Mutating a nanobody against a Polaromonas helix-turn-helix protein

How can a binder cover a nonpolar patch while accommodating charges of both signs and exposed backbone around it? That is the problem at this site on a helix-turn-helix domain-containing protein from an unclassified Polaromonas. All structures and binding effects described here are predicted by computation, and none is measured.

Target: MSTLWVYQRIGMQHRKKAENFETLGKRLGQVIAKQRKARGLTQDDLAGLVEVDPVTVSRFERGTSVPSLQRLFVVAQALEVSVGELLAETSPLPGDSAPRLATLLKGLRTTDQQLLMDIAELLQKR

Starting nanobody: QVQLVETGGGLVQPGGSLRLSCTASGFTLSERNTTWYRQAPGKQRELVAVIFRIGGPTNYTDSVRGRFTISRDNTKNMVYLQMNSLKPEDTAVYYCNVRPNKSWGQGTQVTVSS

Computed backbone of the complex, before any changes:
């Protein structure tokens, strides 16, 4: 096995991880936009409710900026949904743990939701 | 049918107080985010205050923070906007609103004359 094959394989795995993050950010942004529109809110309206600039809401919805879990919780409150509901729609893959995780998150207190998300992010980086 | 009715507006001197009321028919206000907006003549409607359904946290636009208080009475299915230290720039028609559907009422006029 040549060293070139090893470098190509490593590069392919890094691209897969980057694409997965971009896909999740774009999907979350699409879900936020869908829920905002279903509520009849403009981006300016949502920005006021969440206390951010309208540009920041646009960036969330386009996926060029991903809100923190704490910010996402405030967004979910403004949209009258839970963080779990937003995350459940974000992961469309069959057999994915996201629908189950979203259900579990709906049953947790806010601080426990944040802890679980922090753990997931830490494990994802390992 | 979902309807919202705003009451409590009137003419008041600067520094005075008014309490606006928002009542709803066809749904329970405690299960929805309720917002107050206002629109002055020739200006765009602007957000004033919100009370969120879950946990009931509140938020305000900067120009009214510390002077206005939004609150909810679940037993009466009502949301209030207590307006203190009123200024001429607070003169507007005030609307309460819930979403996702457009549920605008006729609003209530607040006039602060110096």
């Amino acid at each position: 096995m040549s060293t070139l094959w090893v470098y190509q394989r490593i590069g392919m795995q890094h691209r897969k991880k980057a694409e997965n993050f971009e896909t999740l950010g774009k999907r979350l942004g699409q879900v936020i936009a869908k829920q905002r529109k279903a509520r009849g809110l403009t981006q300016d309206d949502l920005a006021g409710l969440v206390e951010v600039d309208p540009v920041t809401v646009s960036r969330f919805e386009r996926g060029t900026s991903v809100p923190s879990l704490q910010r996402l919780f405030v967004v979910a409150q403004a949209l009258e949904v839970s963080v779990g509901e937003l995350l459940a729609e974000t992961s469309p893959l069959p057999g994915d743990s996201a629908p189950r995780l979203a259900t579990l998150l709906k049953g947790l207190r806010t601080t426990d939701q944040q802890l679980l998300m922090d753990i997931a992010e830490l494990l994802q980086k390992r | 049918q979902v309807q919202l009715v705003e009451t409590g507006g009137g003419l008041v001197q600067p520094g005075g107080s008014l309490r606006l009321s928002c009542t709803a028919s066809g749904f329970t206000l405690s299960e929805r985010n309720t917002t107050w907006y206002r629109q002055a003549p020739g200006k765009q409607r602007e957000l004033v205050a919100v009370i969120f359904r879950i946990g009931g946290p509140t938020n305000y636009t900067d120009s009214v923070r510390g002077r206005f208080t939004i609150s909810r009475d679940n037993t009466k299915n009502m949301v209030y906007l207590q307006m203190n230290s009123l200024k001429p720039e607070d003169t507007a028609v005030y609307y309460c609103n819930v979403r996702p559907n457009k549920s605008w009422g006729q609003g209530t006029q607040v006039t602060v004359s110096s």

Numbering runs sequentially along each chain, not by an antibody scheme. Every mutation is in the nanobody, and each mutant is compared with the parent sequence, the best design up to that point.

Mutant 1 combines R53S and P57R in CDR2 with R99F in CDR3. Arg53 hydrogen-bonds to target Glu80's backbone, and Pro57 grazes target Gln77. Arg99 lies against the target's Arg39 and Leu41, bonds to its Gly40 backbone and forms a salt bridge with its Asp45. The set is predicted to be deleterious. No reliable pose emerges, so the cause is unresolved.

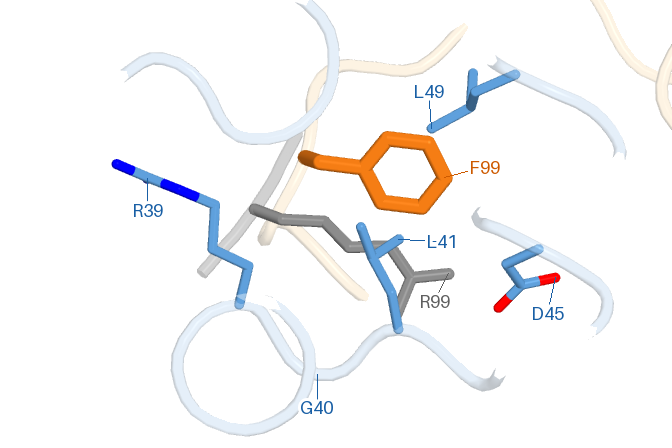
R99F near target Arg39, Leu41 and Asp45, with the old side chain gray, the new one orange and target residues blue. The close-ups each come from a single predicted structure, whose polar contacts are dashed; the description keeps to bonds found in a majority of the models.

Mutant 2, F52I, replaces a CDR2 ring resting on the target's helical Gln77 and Ala78. The calculation disfavors it and cannot place it confidently. A smaller, branched side chain may cover this surface less well than a flat ring.

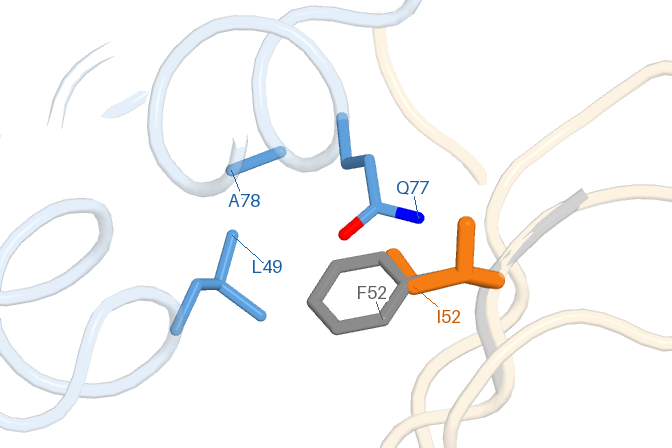
F52I, overlaid on the parent pose, near target Leu49, Gln77 and Ala78.

Mutant 3 is N59E. In CDR2, Asn59 touches and hydrogen-bonds to target Glu51, a loop residue. The mutation is predicted to be deleterious. Its pose is uncertain, but repulsion between neighboring carboxylates is a plausible cause.

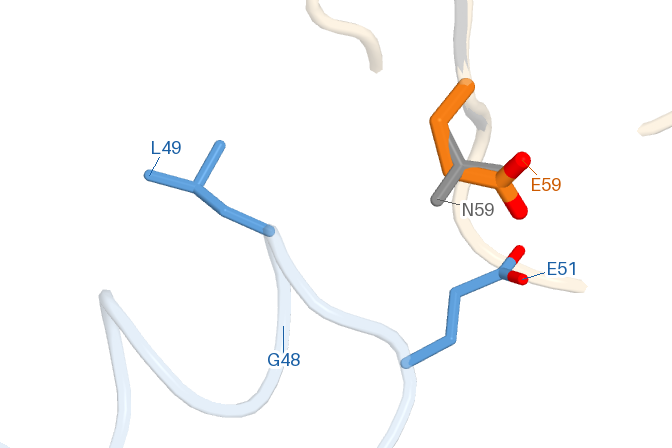
N59E, overlaid on the parent pose, near target Leu49 and Glu51.

Mutant 4, R53Y, alters the arginine that leans on target Glu80 and bonds to its backbone. It is disfavored by the calculation, with no dependable pose. Tyrosine may miss that bond, and it offers no positive charge to the nearby acid.

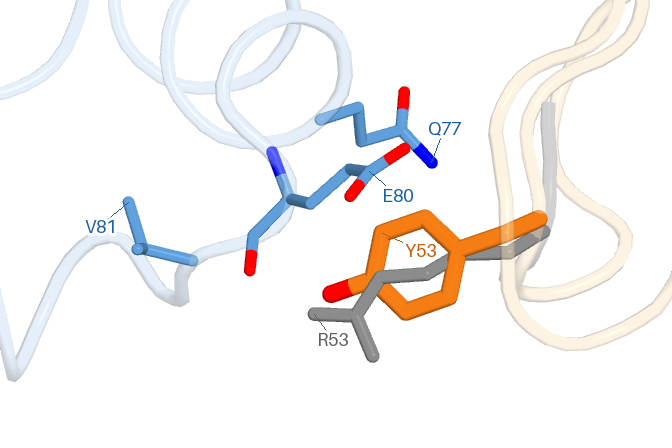
R53Y beside target Gln77, Glu80 and Val81.

Mutant 5 carries N33H in CDR1. Asn33 hydrogen-bonds to the backbone of target Gln77 and Ala78, while its own backbone bonds to target Glu80. Histidine is predicted to be deleterious. The binding geometry is unclear, though a rigid ring may fit poorly against this helix end.

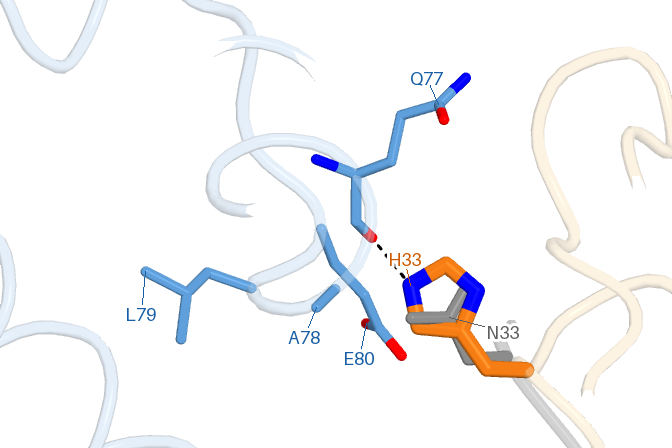
N33H beside target Gln77, Ala78 and Glu80.

Mutant 6 pairs R32Q with P100V. Arg32 in CDR1 makes a salt bridge with target Glu80, and Pro100 in CDR3 contacts target Arg39. The pair is disfavored by the calculation and lacks a credible pose. Either the lost charge or a looser loop could be responsible.

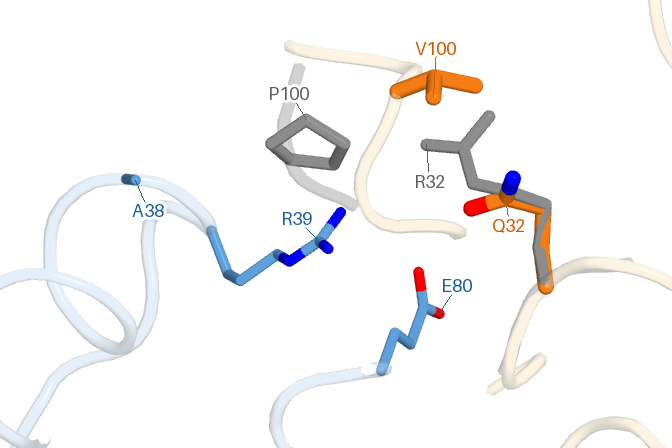
P100V and R32Q, overlaid on the parent pose, near target Arg39 and Glu80.

Mutant 7 makes N33W and R53T, changing both residues whose side chains bond to the target backbone around Gln77, Ala78 and Glu80. The predicted effect is deleterious, and placement is unreliable. Tryptophan may crowd the helix end, but its effect cannot be separated from threonine's.

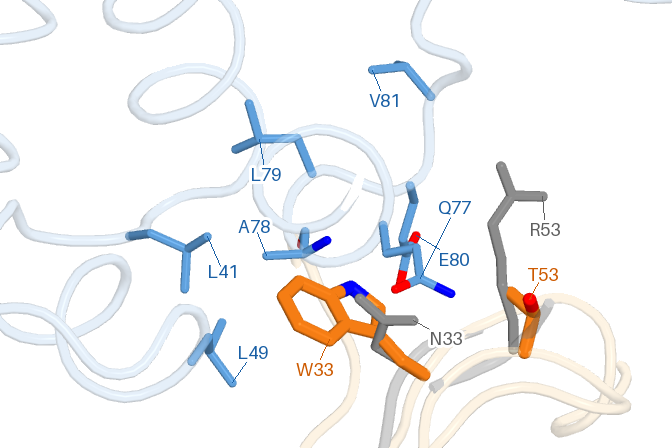
N33W and R53T, overlaid on the parent pose, near target Gln77, Ala78 and Glu80.

Mutant 8, F52V, puts valine in place of the ring on target Gln77 and Ala78. The calculation disfavors it and settles on no clear pose. Like isoleucine, valine probably supplies too little flat surface.

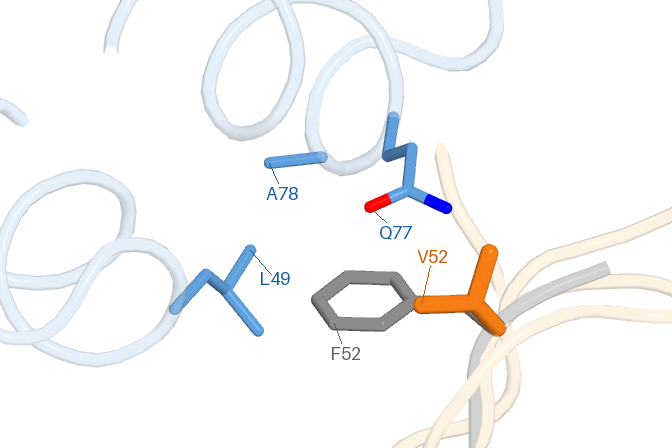
F52V, overlaid on the parent pose, near target Leu49, Gln77 and Ala78.

Mutant 9 joins R32S and F52R, replacing the partner of target Glu80 and the ring on target Ala78. Together they are predicted to be deleterious. No trustworthy complex results, perhaps because a salt bridge is removed while a charge enters a nonpolar patch.

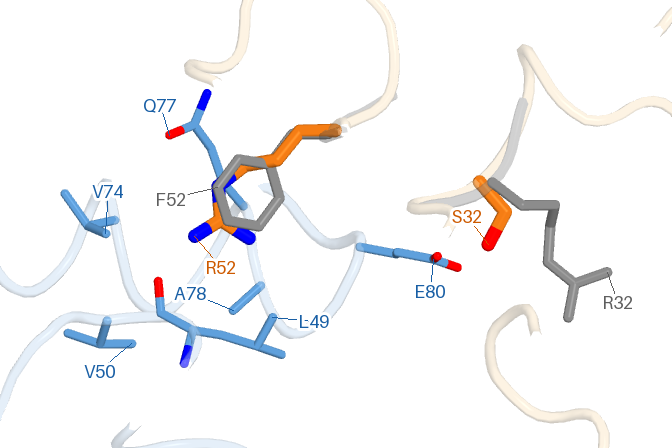
F52R and R32S, overlaid on the parent pose, near target Leu49, Ala78 and Glu80.

Mutant 10 has R53K, P57R and R99G. The original residues meet target Glu80, Gln77 and the stretch from Arg39 to Asp45, respectively. The calculation disfavors the trio, leaving its pose undetermined. Exchanging proline and introducing glycine might loosen both loops.

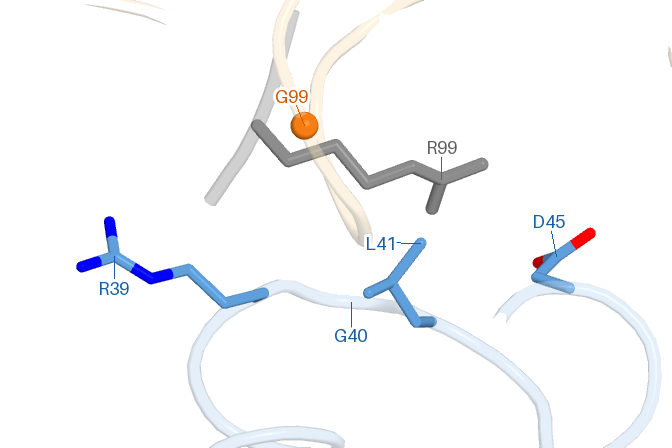
R99G, overlaid on the parent pose, near target Arg39, Leu41 and Asp45.

Mutant 11 combines F52V with R99Y, changing the ring on target Gln77 and the arginine paired with target Asp45. It is predicted to be deleterious and cannot be positioned reliably. F52V is already disfavored alone, so this reveals little about tyrosine.

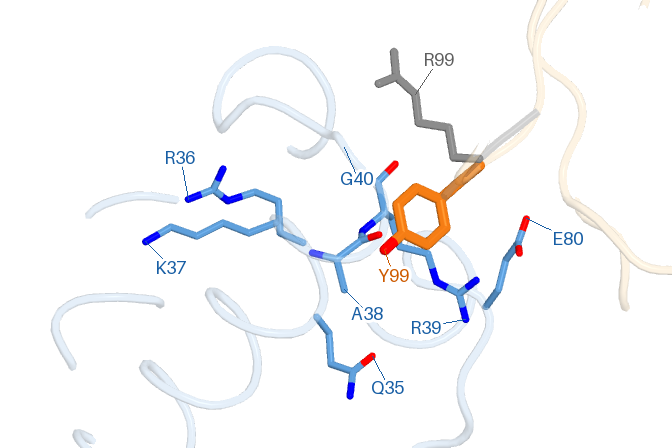
R99Y, overlaid on the parent pose, near target Ala38, Arg39 and Gly40.

Mutant 12, R99D, reverses the charge of the residue that touches the target's Arg39 and Leu41 and bonds to its Gly40 and Asp45. The mutation is predicted to be strongly beneficial, and this mutant becomes the parent sequence. Asp99 only grazes target Arg39, but its neighbors find new partners. Pro100 moves from target Arg39 to Gly40, and Asn101 bonds to the backbone of target Lys37 and Ala38. Framework Leu47 loses contact with target Gly48. A short acid may suit the vicinity of target Arg39 and let CDR3 settle differently, outweighing the lost salt bridge.

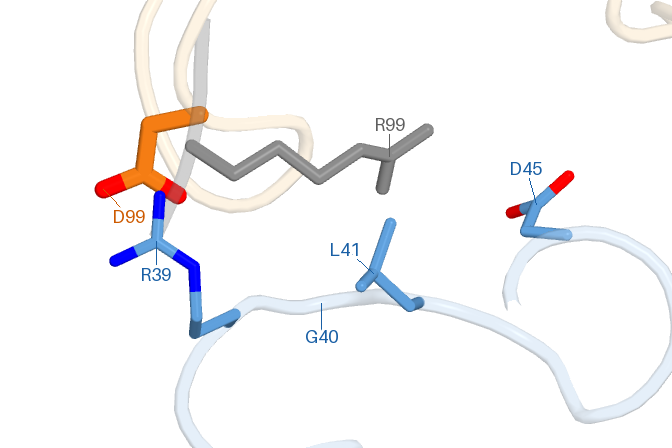
R99D near target Arg39, Gly40, Leu41 and Asp45.

Mutant 13 introduces N59P and N101S. Asn59 now bonds to target Leu49's backbone and touches target Glu51, while Asn101 bonds to the backbone of target Lys37 and Ala38. The calculation favors the pair, and both are carried forward. Pro59 stays against target Glu51, Ser101 lies on target Arg39 with a backbone-to-backbone hydrogen bond, and the nanobody's Ile54 reaches target Gln77. Compact side chains may allow a closer approach, though neither mutation can be credited alone.

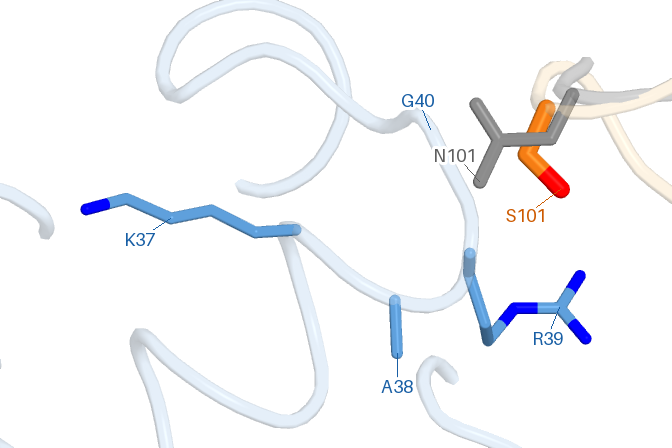
N101S beside target Lys37, Ala38 and Arg39.

Mutant 14 brings together N33Y, R53W and P59L. Asn33 and Arg53 bond to the target backbone around Ala78 and Glu80, and Pro59 rests on target Glu51. The predicted effect is strongly deleterious. No convincing pose is found, possibly because the two aromatic rings crowd the same region.

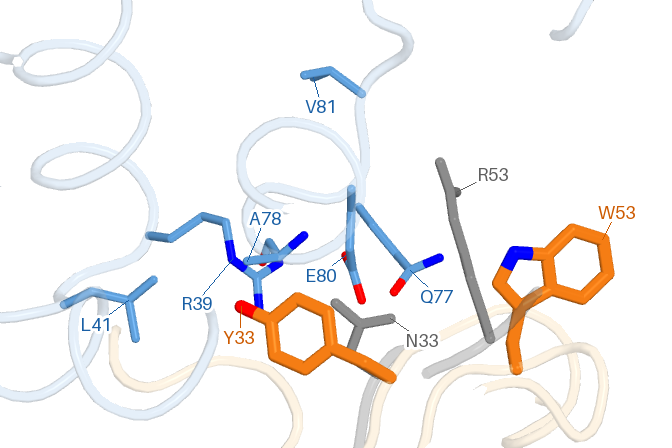
N33Y and R53W, overlaid on the parent pose, near target Gln77, Ala78 and Glu80.

Mutant 15 consists of N33F, F52L and S101A. Asn33 and Phe52 both meet target Gln77 and Ala78, while Ser101 adjoins target Arg39. The calculation strongly disfavors it and gives no secure pose. The result fits the earlier difficulty with adding a ring at 33 or removing one at 52, without isolating either.

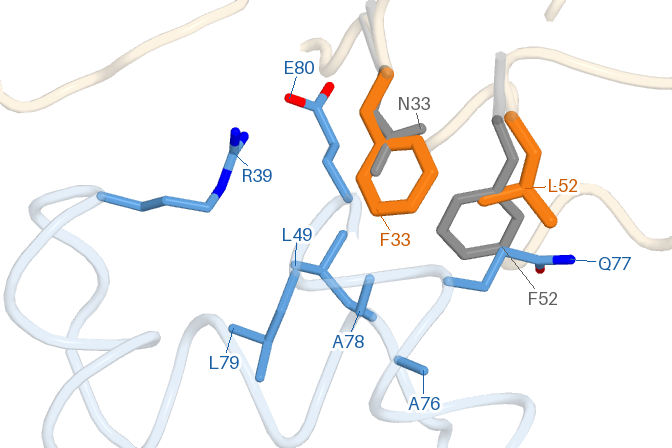
N33F and F52L, overlaid on the parent pose, near target Leu49, Gln77 and Ala78.

Mutant 16 carries R53Q, G55R and S101T. Arg53 bonds to target Glu80, Gly55 in CDR2 skims target Gln77, and Ser101 pairs with target Arg39's backbone. These mutations are predicted to be strongly deleterious. With the pose in doubt, contacts offer no explanation, although replacing glycine can strain a turn.

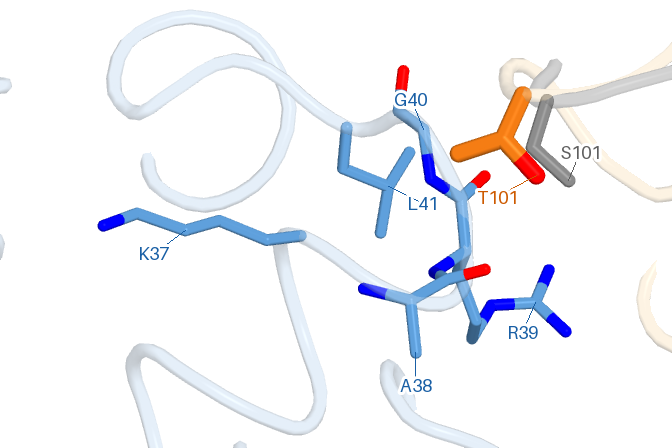
S101T, overlaid on the parent pose, near target Ala38, Arg39 and Gly40.

Mutant 17 makes N33M, T35M and V50A. Asn33 bonds to the backbone of target Gln77 and Ala78. Thr35 in CDR1 hardly reaches target Leu49, which Val50 in CDR2 contacts directly. The set is favored by the calculation and becomes the parent sequence. Met33 covers the target's Leu49, Ala78 and Glu80, retaining the backbone bond to Glu80, and Met35 covers target Leu41 and Leu49. Ala50 scarcely touches target Leu49, while Phe52 shifts onto it from target Ala78. Framework Tyr37 gains a hydrogen bond to target Asp45, and Arg53 leaves target Glu80. Together, the mutations appear to trade some polar contacts for fuller coverage of the nonpolar patch.

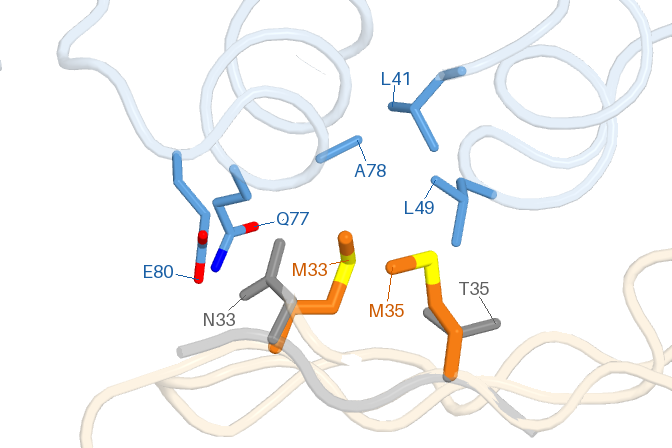
N33M and T35M near target Leu41, Leu49, Ala78 and Glu80.

Mutant 18 combines R32Y, M35I and P100Y. Arg32 pairs with target Glu80 despite lying near target Arg39, Met35 spans target Leu41 and Leu49, and Pro100 sits on target Gly40 and Leu41. The combination is predicted to be strongly deleterious. Tyr32 only brushes target Glu80, and Ile35 keeps just target Leu49. Tyr100 reaches the target's Arg39, Leu41 and Glu80 and bonds to its Ala78 backbone, while Phe52 regains target Ala78. However, Tyr37 and Ser101 lose their hydrogen bonds, and Asp99 approaches the like-charged target Glu80. The added contacts apparently cannot offset these costs.

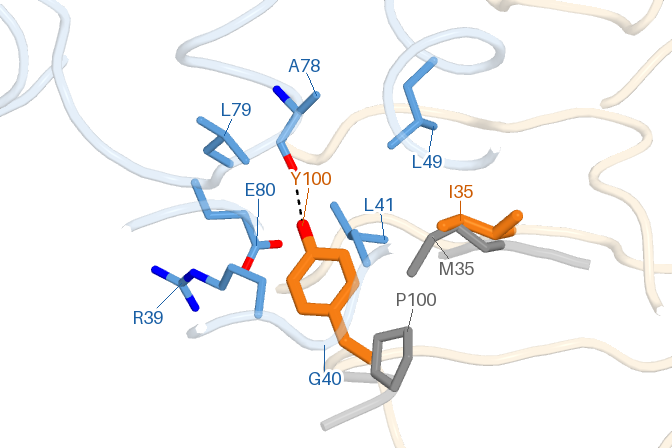
P100Y and M35I near target Arg39, Leu41, Leu49 and Glu80.

The best design overall is mutant 17, which carries N33M, T35M, V50A, N59P, R99D and N101S. The calculation strongly favors it over the starting nanobody and models its interface with confidence.

Final nanobody: QVQLVETGGGLVQPGGSLRLSCTASGFTLSERMTMWYRQAPGKQRELVAAIFRIGGPTPYTDSVRGRFTISRDNTKNMVYLQMNSLKPEDTAVYYCNVDPSKSWGQGTQVTVSS

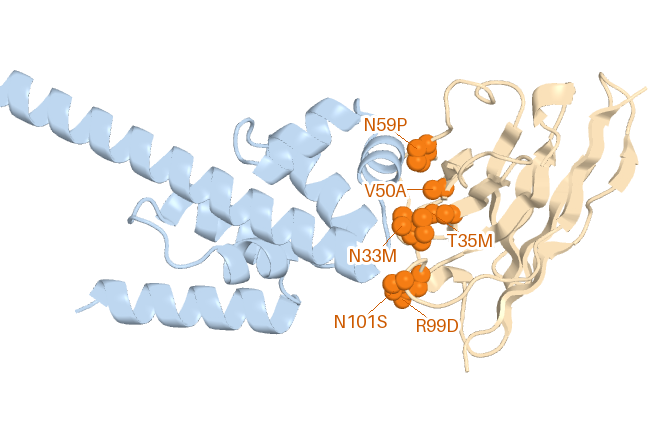
The final complex, with the target pale blue, the nanobody pale orange and mutated side chains as orange spheres.

For this target, the predictions favor nonpolar coverage of its Leu41, Leu49, Val74 and Ala78, supplied by flexible methionines at nanobody positions 33 and 35, a ring at 52, Leu47 and Pro59. Around that center, they favor a design whose Arg32 and Arg65 pair with target Glu80 and Glu51, and whose Tyr37 bonds to target Asp45. In CDR3, the preferred arrangement has a short acid at 99, proline at 100 and serine at 101, with Val98 and Ser101 hydrogen-bonding to the target around Ala38 and Arg39.

The predictions argue against rings at 33, aliphatic replacements at 52, glutamate at 59 beside target Glu51 and tyrosine at 53. Many of the other preferences rest on combined mutations and are less certain. Among the favored mutations, only R99D is tested alone, and it suggests that a salt bridge can be worth giving up when the surrounding loop then fits better.